The site on nitrogen regulatory protein P-II from Vallitalea poses a problem of mixed chemistry. Its strands display phenylalanines, valines and isoleucines, while the surrounding helices and loops combine further nonpolar groups with charged and polar ones. A binder has to cover the greasy surface and also compensate any polar group that it takes out of water.

The target sequence is: MLNCKYILFIVINDVKKSKSVKKKLADLGISRYTVIDTFGLSAIEGCNAKISSKMFNYMNNPDNKKYNKTIFVALPTEEAAISVMDEIEIILDLNSDKTGKGIMFTVPIYKSHGIRI

The starting design, a 63-residue minibinder, is: SPEYEVEAKPIVSAGGLSRLEGLALMHEIVYQLSQSGELDEDLRALLRRIAEKLAERIEEELN

Computed backbone of the complex, before any changes:
């Protein structure tokens, strides 16, 4: 557990908020992150298909996708990742009943070699 | 070659995404990043590995 890093992914569907997210990251002392324009699935009610052969069709349907910005950053601990997520979810309004605001998630990296994030 | 373990714990927008829906969104985004010409090949390889693990988790949820 202590020997891993966490990559935090921040998917911002309301792309106007990307500047506010970047300012918050700077305020938290985080200056090394990557921003990529992405086009991905929106949060849609009823997107709970159990038909595995049709999951590709759902995921590739352009009607289910929107333009967003994705920021990702490597953080040294789970606690650091959670702290950043707590701050950003307020900016992105992710705790509201509204859907389609975005998604944040972490991926623990057990071992990293030669990677610069 | 780097060794990776992946465990995704999404915080999602309100509206009650199912576990499968969350995994699908994560996979779609990570896969796109893995194909980006703006990134180093080492970083793309890491992102491909993460996408593979997310796909494995999706398969587990479908079974």
């Amino acid at each position: 557990m202590l020997n891993c890093k966490y990559i935090l992914f921040i998917v911002i569907n309301d792309v106007k908020k990307s500047k506010s997210v970047k300012k918050k990251l700077a305020d938290l002392g985080i200056s090394r992150y990557t921003v990529i324009d992405t086009f991905g699935l929106s949060a849609i009610e009823g997107c709970n298909a159990k038909i595995s052969s049709k999951m590709f069709n759902y995921m590739n349907n352009p009607d289910n996708k929107k333009y967003n910005k994705t920021i990702f950053v490597a953080l040294p601990t789970e606690e650091a990742a959670i702290s950043v997520m707590d701050e950003i979810e307020i900016i992105l309004d992710l705790n509201s009943d509204k859907t389609g605001k975005g998604i944040m998630f972490t991926v623990p990296i057990y071992k990293s070699h030669g990677i610069r994030i | 070659s780097p060794e990776y373990e992946v465990e995704a714990k999404p915080i999602v927008s309100a509206g009650g995404l199912s576990r499968l829906e969350g995994l699908a969104l994560m996979h779609e985004i990570v896969y796109q990043l893995s194909q980006s010409g703006e990134l180093d090949e080492d970083l793309r390889a890491l992102l491909r590995r993460i996408a593979e693990k997310l796909a494995e988790r999706i398969e587990e949820e479908l079974n």

All structures and binding outcomes here come from computation, and none has been measured. The binder meets the target with a short strand, a loop and two helices. Each step makes one swap in the template, meaning the best binder sequence so far.

Step one puts isoleucine in place of Leu43, which leaves the predicted complex about as stable as before. From the binder's second helix, either side chain rests against the target's Phe72. Moving the branch point of this aliphatic group apparently matters little, and the starting design remains the template.

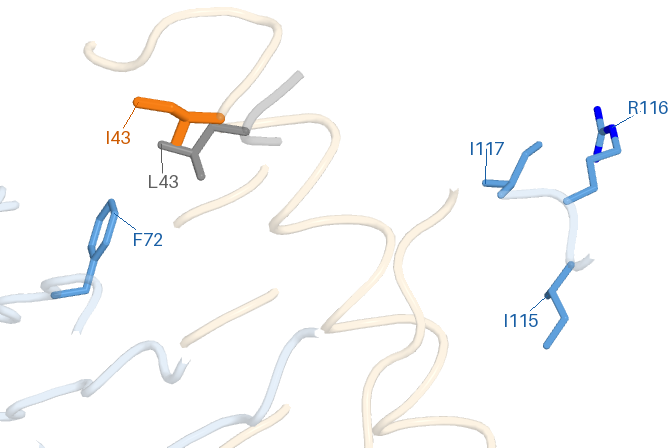
Isoleucine (orange) in place of the binder's Leu43 (gray), with target residues Phe72, Ile115, Arg116 and Ile117 in blue. Dashes in these pictures mark polar contacts in a single prediction; the text counts only contacts that most of the models share.

With phenylalanine in place of Val30, the predicted affinity falls steeply. The valine, on the first helix, nestles against the target's Phe9 and Phe105. An aromatic ring might seem a natural partner for them, but the variant cannot be placed reliably on the target. The likely reason is that the ring is too large for the space between helix and sheet.

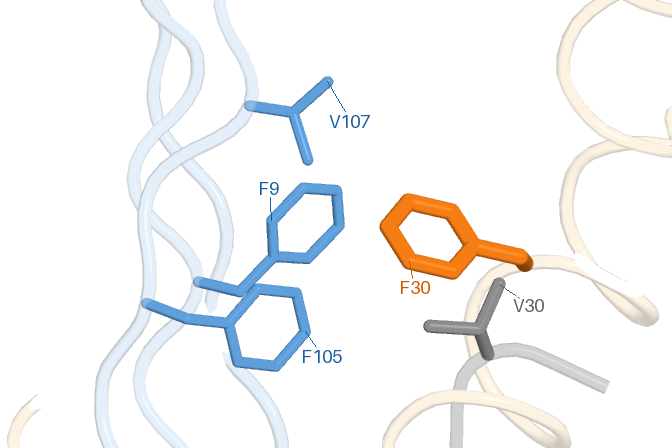
Phenylalanine in place of Val30, with the target's Phe9, Phe105 and Val107.

Relative to the template, alanine in place of Leu25 is predicted to bind better. The leucine reaches from the first helix to the target's Leu41 and Ile103, whereas alanine only grazes Ile103. Elsewhere, the binder's Ile11 and Leu17 pick up the target's Ile82 and Thr99, respectively, while binder Leu33 loses target Thr70. Removing bulk may let the neighbouring binder loop settle more comfortably. Ala25 is carried forward in the new template.

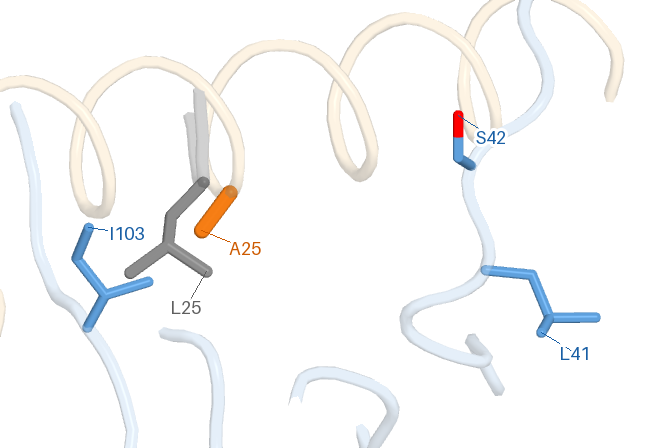
Alanine in place of Leu25, with the target's Leu41, Ser42 and Ile103.

Proline in place of Ile11 destabilizes the modelled complex. In the template, this loop isoleucine lies against the target's Glu78, Ile82 and Met85, and its backbone hydrogen-bonds to that of target Thr106. Proline instead meets the target's Ile103 and Phe105. The bond to Thr106 disappears, as does the backbone pairing of binder Ser13 with target Met104. Having no amide hydrogen and little freedom to rotate, proline probably pulls this stretch out of alignment with the target strand.

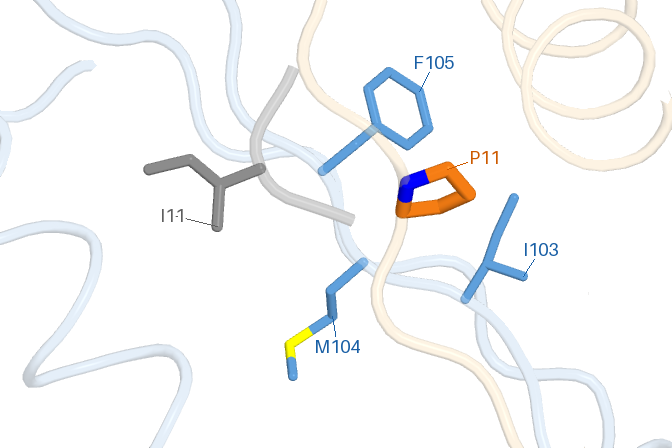
Proline in place of Ile11, with the old binder laid onto the new pose beside the target's Ile103, Met104 and Phe105.

With phenylalanine in place of Glu5, the computed affinity is roughly preserved. The glutamate belongs to the binder's strand and pairs through its backbone with the target's Tyr110. Phenylalanine leans against that tyrosine instead, while a few peripheral contacts drop away. One kind of interaction may be compensating for the other, and the template keeps Glu5.

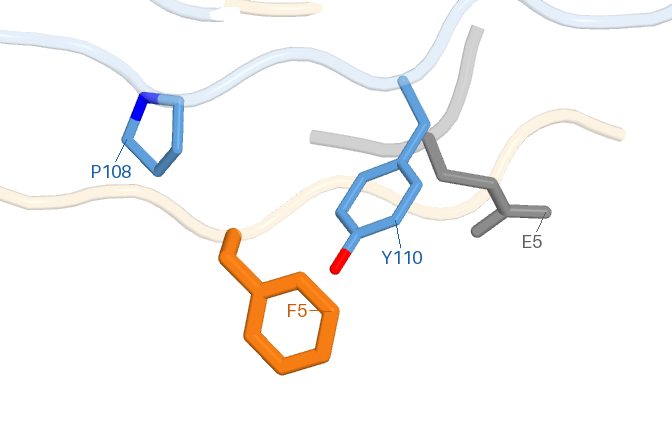
Phenylalanine in place of Glu5, with the old binder laid onto the new pose beside the target's Pro108 and Tyr110.

Aspartate in place of Glu59 is expected to bind about as well as the template. Neither acid makes a lasting contact with the target from this part of the second helix, so shortening the side chain while keeping its charge presumably disturbs little.

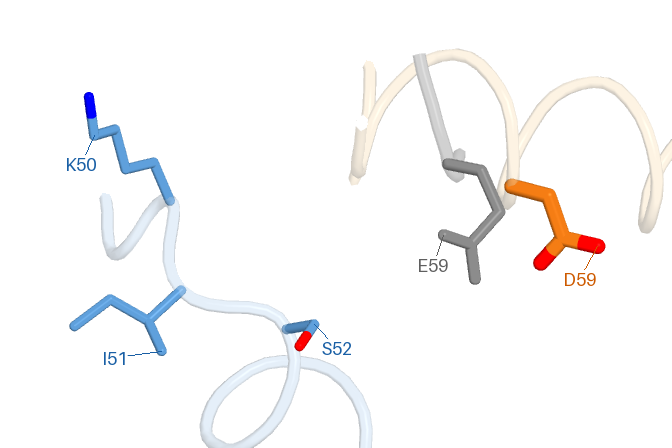
Aspartate in place of Glu59, with the target's Lys50, Ile51 and Ser52.

Step seven, alanine in place of Leu43, leaves the stability of the modelled complex essentially unchanged. Alanine is too short to maintain the leucine's contact with the target's Phe72. That ring is also covered by the binder's Leu33 and Leu39, which may explain why the contact can be spared. Leu43 stays in the template.

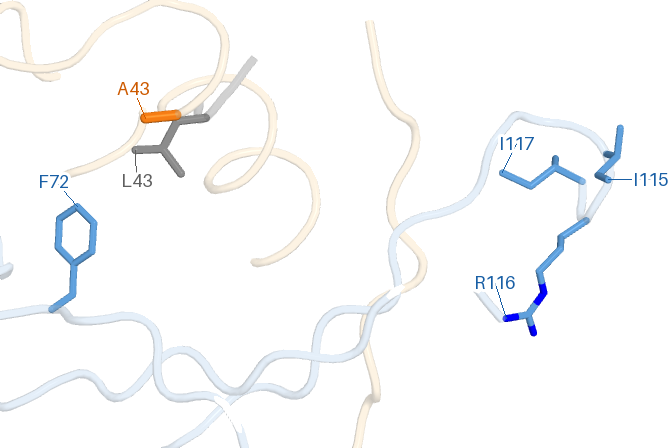
Alanine in place of Leu43, with the target's Phe72, Ile115, Arg116 and Ile117.

With asparagine in place of Leu62, the predicted affinity holds about level. In the current template this leucine, at the end of the second helix, has no consistent partner. Asparagine hydrogen-bonds to the backbone of the target's Lys50, but such a bond near a chain end probably gains little over a bond to water. The swap is not retained.

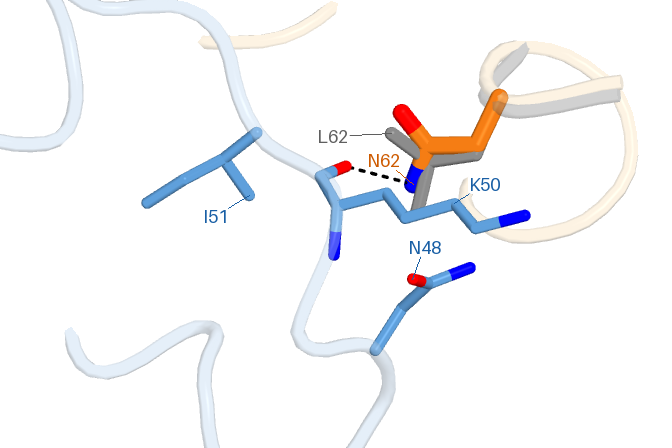
Asparagine in place of Leu62, with the old binder laid onto the new pose beside the target's Asn48, Lys50 and Ile51.

Against the template, tyrosine in place of Ala24 is predicted to bind much the same. The alanine touches the target's Met59 from the first helix, and tyrosine extends that contact to target Phe56. There seems to be room for a ring here, unlike at binder position 30, though filling it brings no clear return.

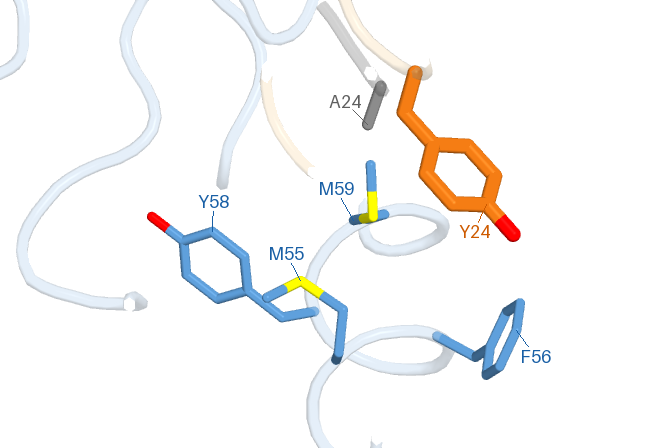
Tyrosine in place of Ala24, with the target's Met55, Phe56, Tyr58 and Met59.

Valine in place of Gln32 strongly destabilizes the predicted complex. The glutamine extends from the first helix along the target's Thr38 and Phe39 and hydrogen-bonds to the Phe39 backbone. Valine has neither the reach nor the polar tip, and merely brushes Thr38. The peripheral contacts that also vanish were lost without penalty in step five, so the missing amide and its packing are the likelier cause, perhaps compounded by valine's poorer fit to a helix.

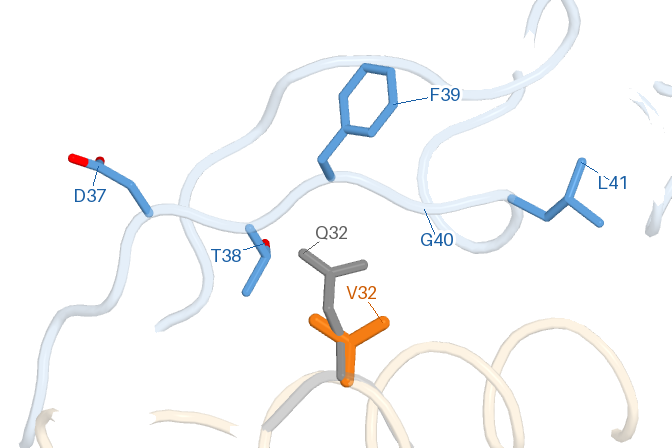
Valine in place of Gln32, with the target's segment from Asp37 to Leu41.

With isoleucine in place of Glu21, the computed affinity drops sharply. In the template, this first-helix glutamate lies against the target's Tyr58, whereas the variant yields no dependable bound arrangement. That modest contact does not explain so large a loss. The position may need charge or flexibility, or may be intolerant of branching next to the backbone.

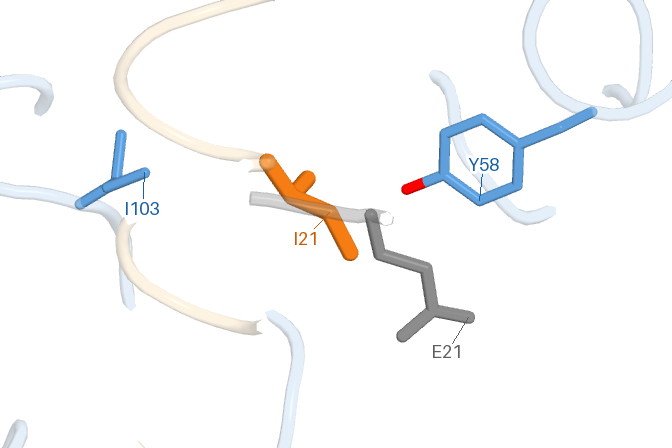
Isoleucine in place of Glu21, with the variant laid onto the earlier design's pose beside the target's Tyr58 and Ile103.

Methionine in place of Leu43 is modelled as binding about as well as the template. It keeps the contact with target Phe72, and the binder's Leu39 and Leu46 gain the target's Ile36 and Ile7, respectively. Since isoleucine, alanine and methionine all perform much like leucine, this position appears to contribute little. The template is unchanged.

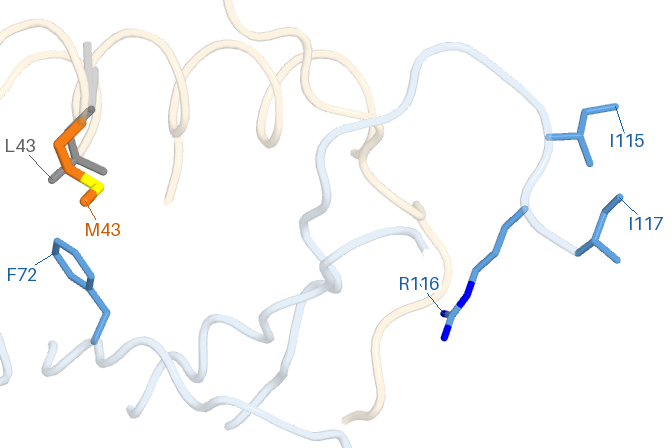
Methionine in place of Leu43, with the target's Phe72, Ile115, Arg116 and Ile117.

Methionine in place of Leu20 makes no clear difference to the stability of the predicted complex. The leucine, on the first helix, sits against the target's Met55, while the replacement only skims that residue and target Ala49. A looser nonpolar contact seems to be sufficient here, and the swap is set aside.

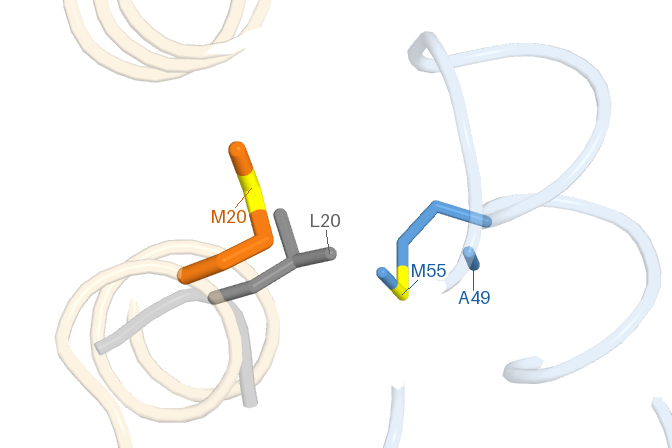
Methionine in place of Leu20, with the target's Ala49 and Met55.

With leucine in place of Ala14, the expected affinity is more or less preserved. The loop alanine already fits against the target's Ile103, and leucine makes only glancing contact with that residue and its neighbour Gly102. The extra carbons apparently find no pocket to fill, and Ala14 stays.

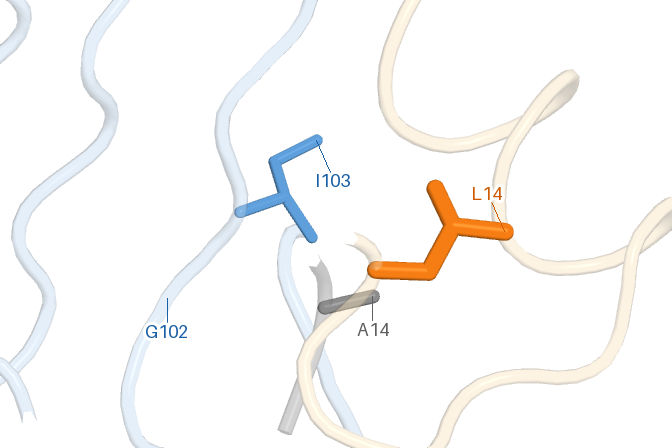
Leucine in place of Ala14, with the target's Gly102 and Ile103.

Relative to the template, serine in place of Tyr31 is predicted to bind about the same. Neither residue engages the target persistently, although the position lies between the binder's sensitive Val30 and Gln32. Successive side chains on a helix point about a hundred degrees apart, which probably explains how such close neighbours can matter so differently.

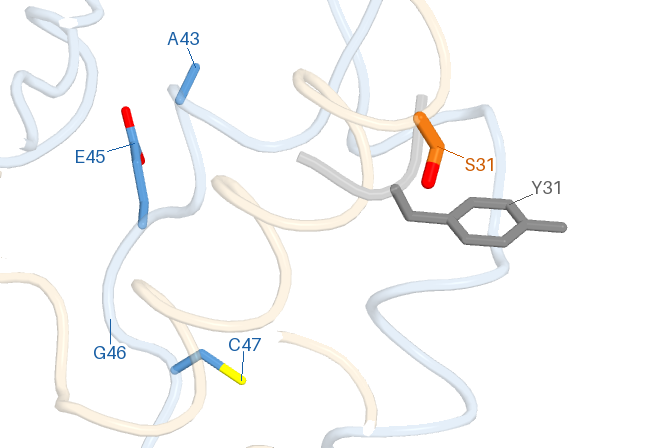
Serine in place of Tyr31, with the target's Ala43, Glu45, Gly46 and Cys47.

Step sixteen tests phenylalanine in place of Val30 on the Ala25 template, and the modelled complex is again severely destabilized. The valine's fit against the target's Phe9 and Phe105 gives way to an uncertain placement of the binder. Trimming binder position 25 has apparently made no room for a ring here.

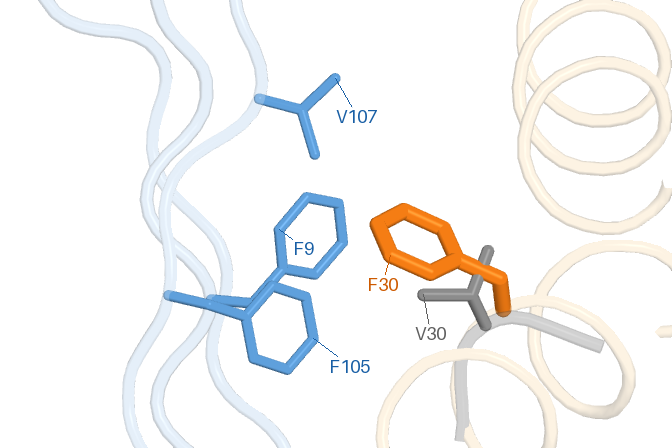
Phenylalanine in place of Val30, with the target's Phe9, Phe105 and Val107.

With arginine in place of Ser13, the predicted affinity climbs. The loop serine hydrogen-bonds to the target's Glu89, touches target Met104 and pairs with its backbone. Arginine keeps that pairing, lays its long side chain against the target's Met85 and Met104, and forms salt bridges with Asp86 and Glu89 on the target helix. A nonpolar stem with a positive tip plausibly suits this patch of methionines bordered by acids. Arg13 joins Ala25 in the template.

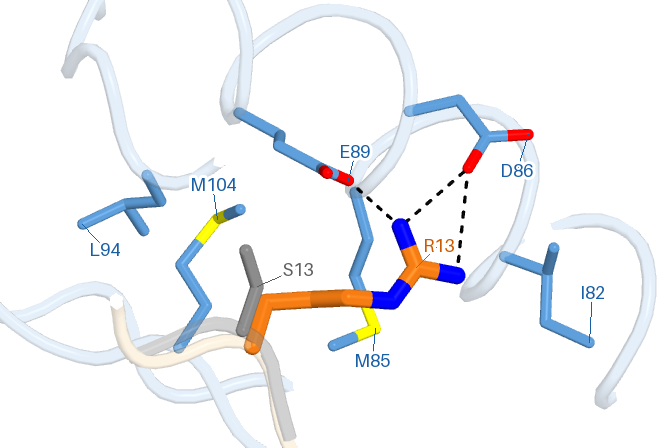
Arginine in place of Ser13, with the target's Ile82, Met85, Asp86, Glu89, Leu94 and Met104.

Compared with that template, asparagine in place of Glu28 is computed to bind better. From the first helix, the glutamate lies along the target's Gly40 and Leu41 and hydrogen-bonds to the backbone of Leu41 and Ser42. Asparagine stays against Leu41 but bonds to the backbone of target Phe39, and the binder's Gln32 recovers the packing on Phe39 that it lost in the previous step. A short, neutral amide can both donate and accept hydrogen bonds, and is probably cheaper than a carboxylate to bury against this loop. Asn28 is carried forward.

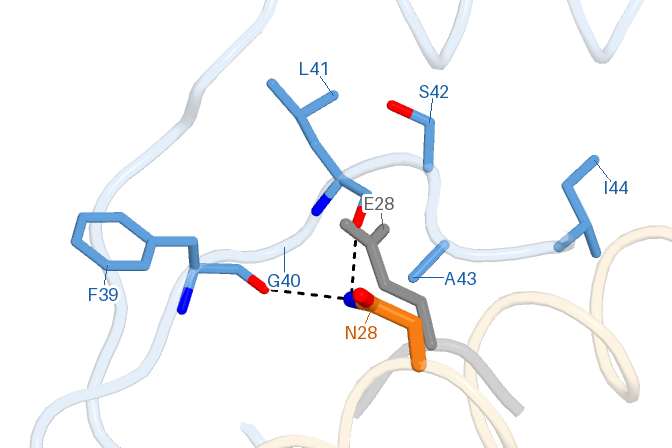
Asparagine in place of Glu28, with the target's segment from Phe39 to Ile44.

Proline in place of Leu46 destabilizes the predicted complex. The leucine presses against the target's Ile109, which proline scarcely reaches. Proline also interrupts helical hydrogen bonding, so the loss may reflect both poorer packing and a distorted second helix. The template keeps Leu46.

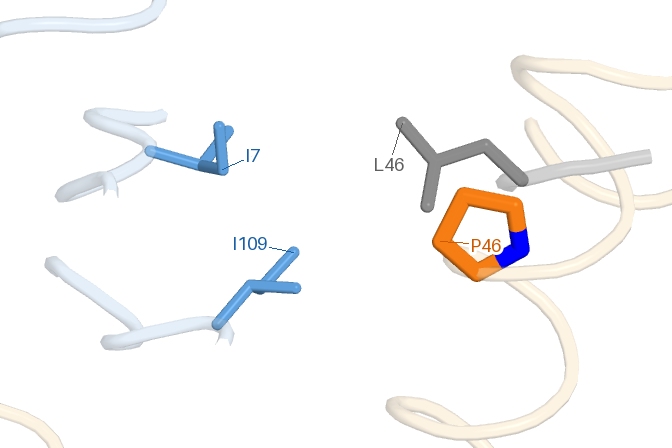
Proline in place of Leu46, with the target's Ile7 and Ile109.

The best design of the series has arginine in place of Ser13, alanine in place of Leu25 and asparagine in place of Glu28. It is predicted to bind far better than the starting design, and its interface is modelled with confidence.

Its sequence is: SPEYEVEAKPIVRAGGLSRLEGLAAMHNIVYQLSQSGELDEDLRALLRRIAEKLAERIEEELN

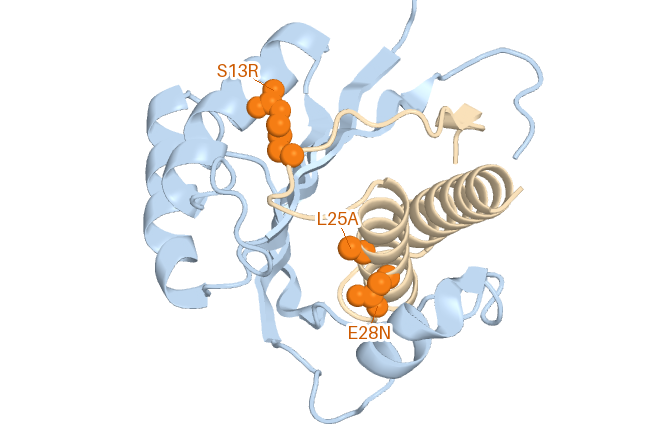
The whole final complex, with the target in pale blue, the binder in pale orange and the side chains that differ from the start as orange spheres.

Against this target, the predictions favor a binder that combines backbone pairing with closely fitted nonpolar packing. The binder's Glu5, Glu7, Ile11 and Arg13 pair with the target's Tyr110, Pro108, Thr106 and Met104, respectively. Within that stretch, position 11 does best with a hydrophobic residue that keeps its amide hydrogen, and position 13 with a long, positive side chain that reaches the target's Asp86 and Glu89. Over the sheet, binder position 30 calls for something compact, such as valine, against the target's Phe9 and Phe105. The binder's Met26, Ile29, Leu33, Leu47 and Ile50 extend this nonpolar face, although no swap tests them.

Near the target's segment from Thr38 to Leu41, the predictions favor a small residue at binder position 25 and neutral amides at 28 and 32, both able to bond to the backbone of target Phe39. Binder Glu21 is best kept, even though its role is unclear. Binder positions 5, 14, 20, 24, 31, 43, 59 and 62 accept the swaps tried with little predicted change. The things to avoid in the binder are a bulky ring at 30, a beta-branched hydrophobic residue at 21 or 32, and proline at 11 or 46.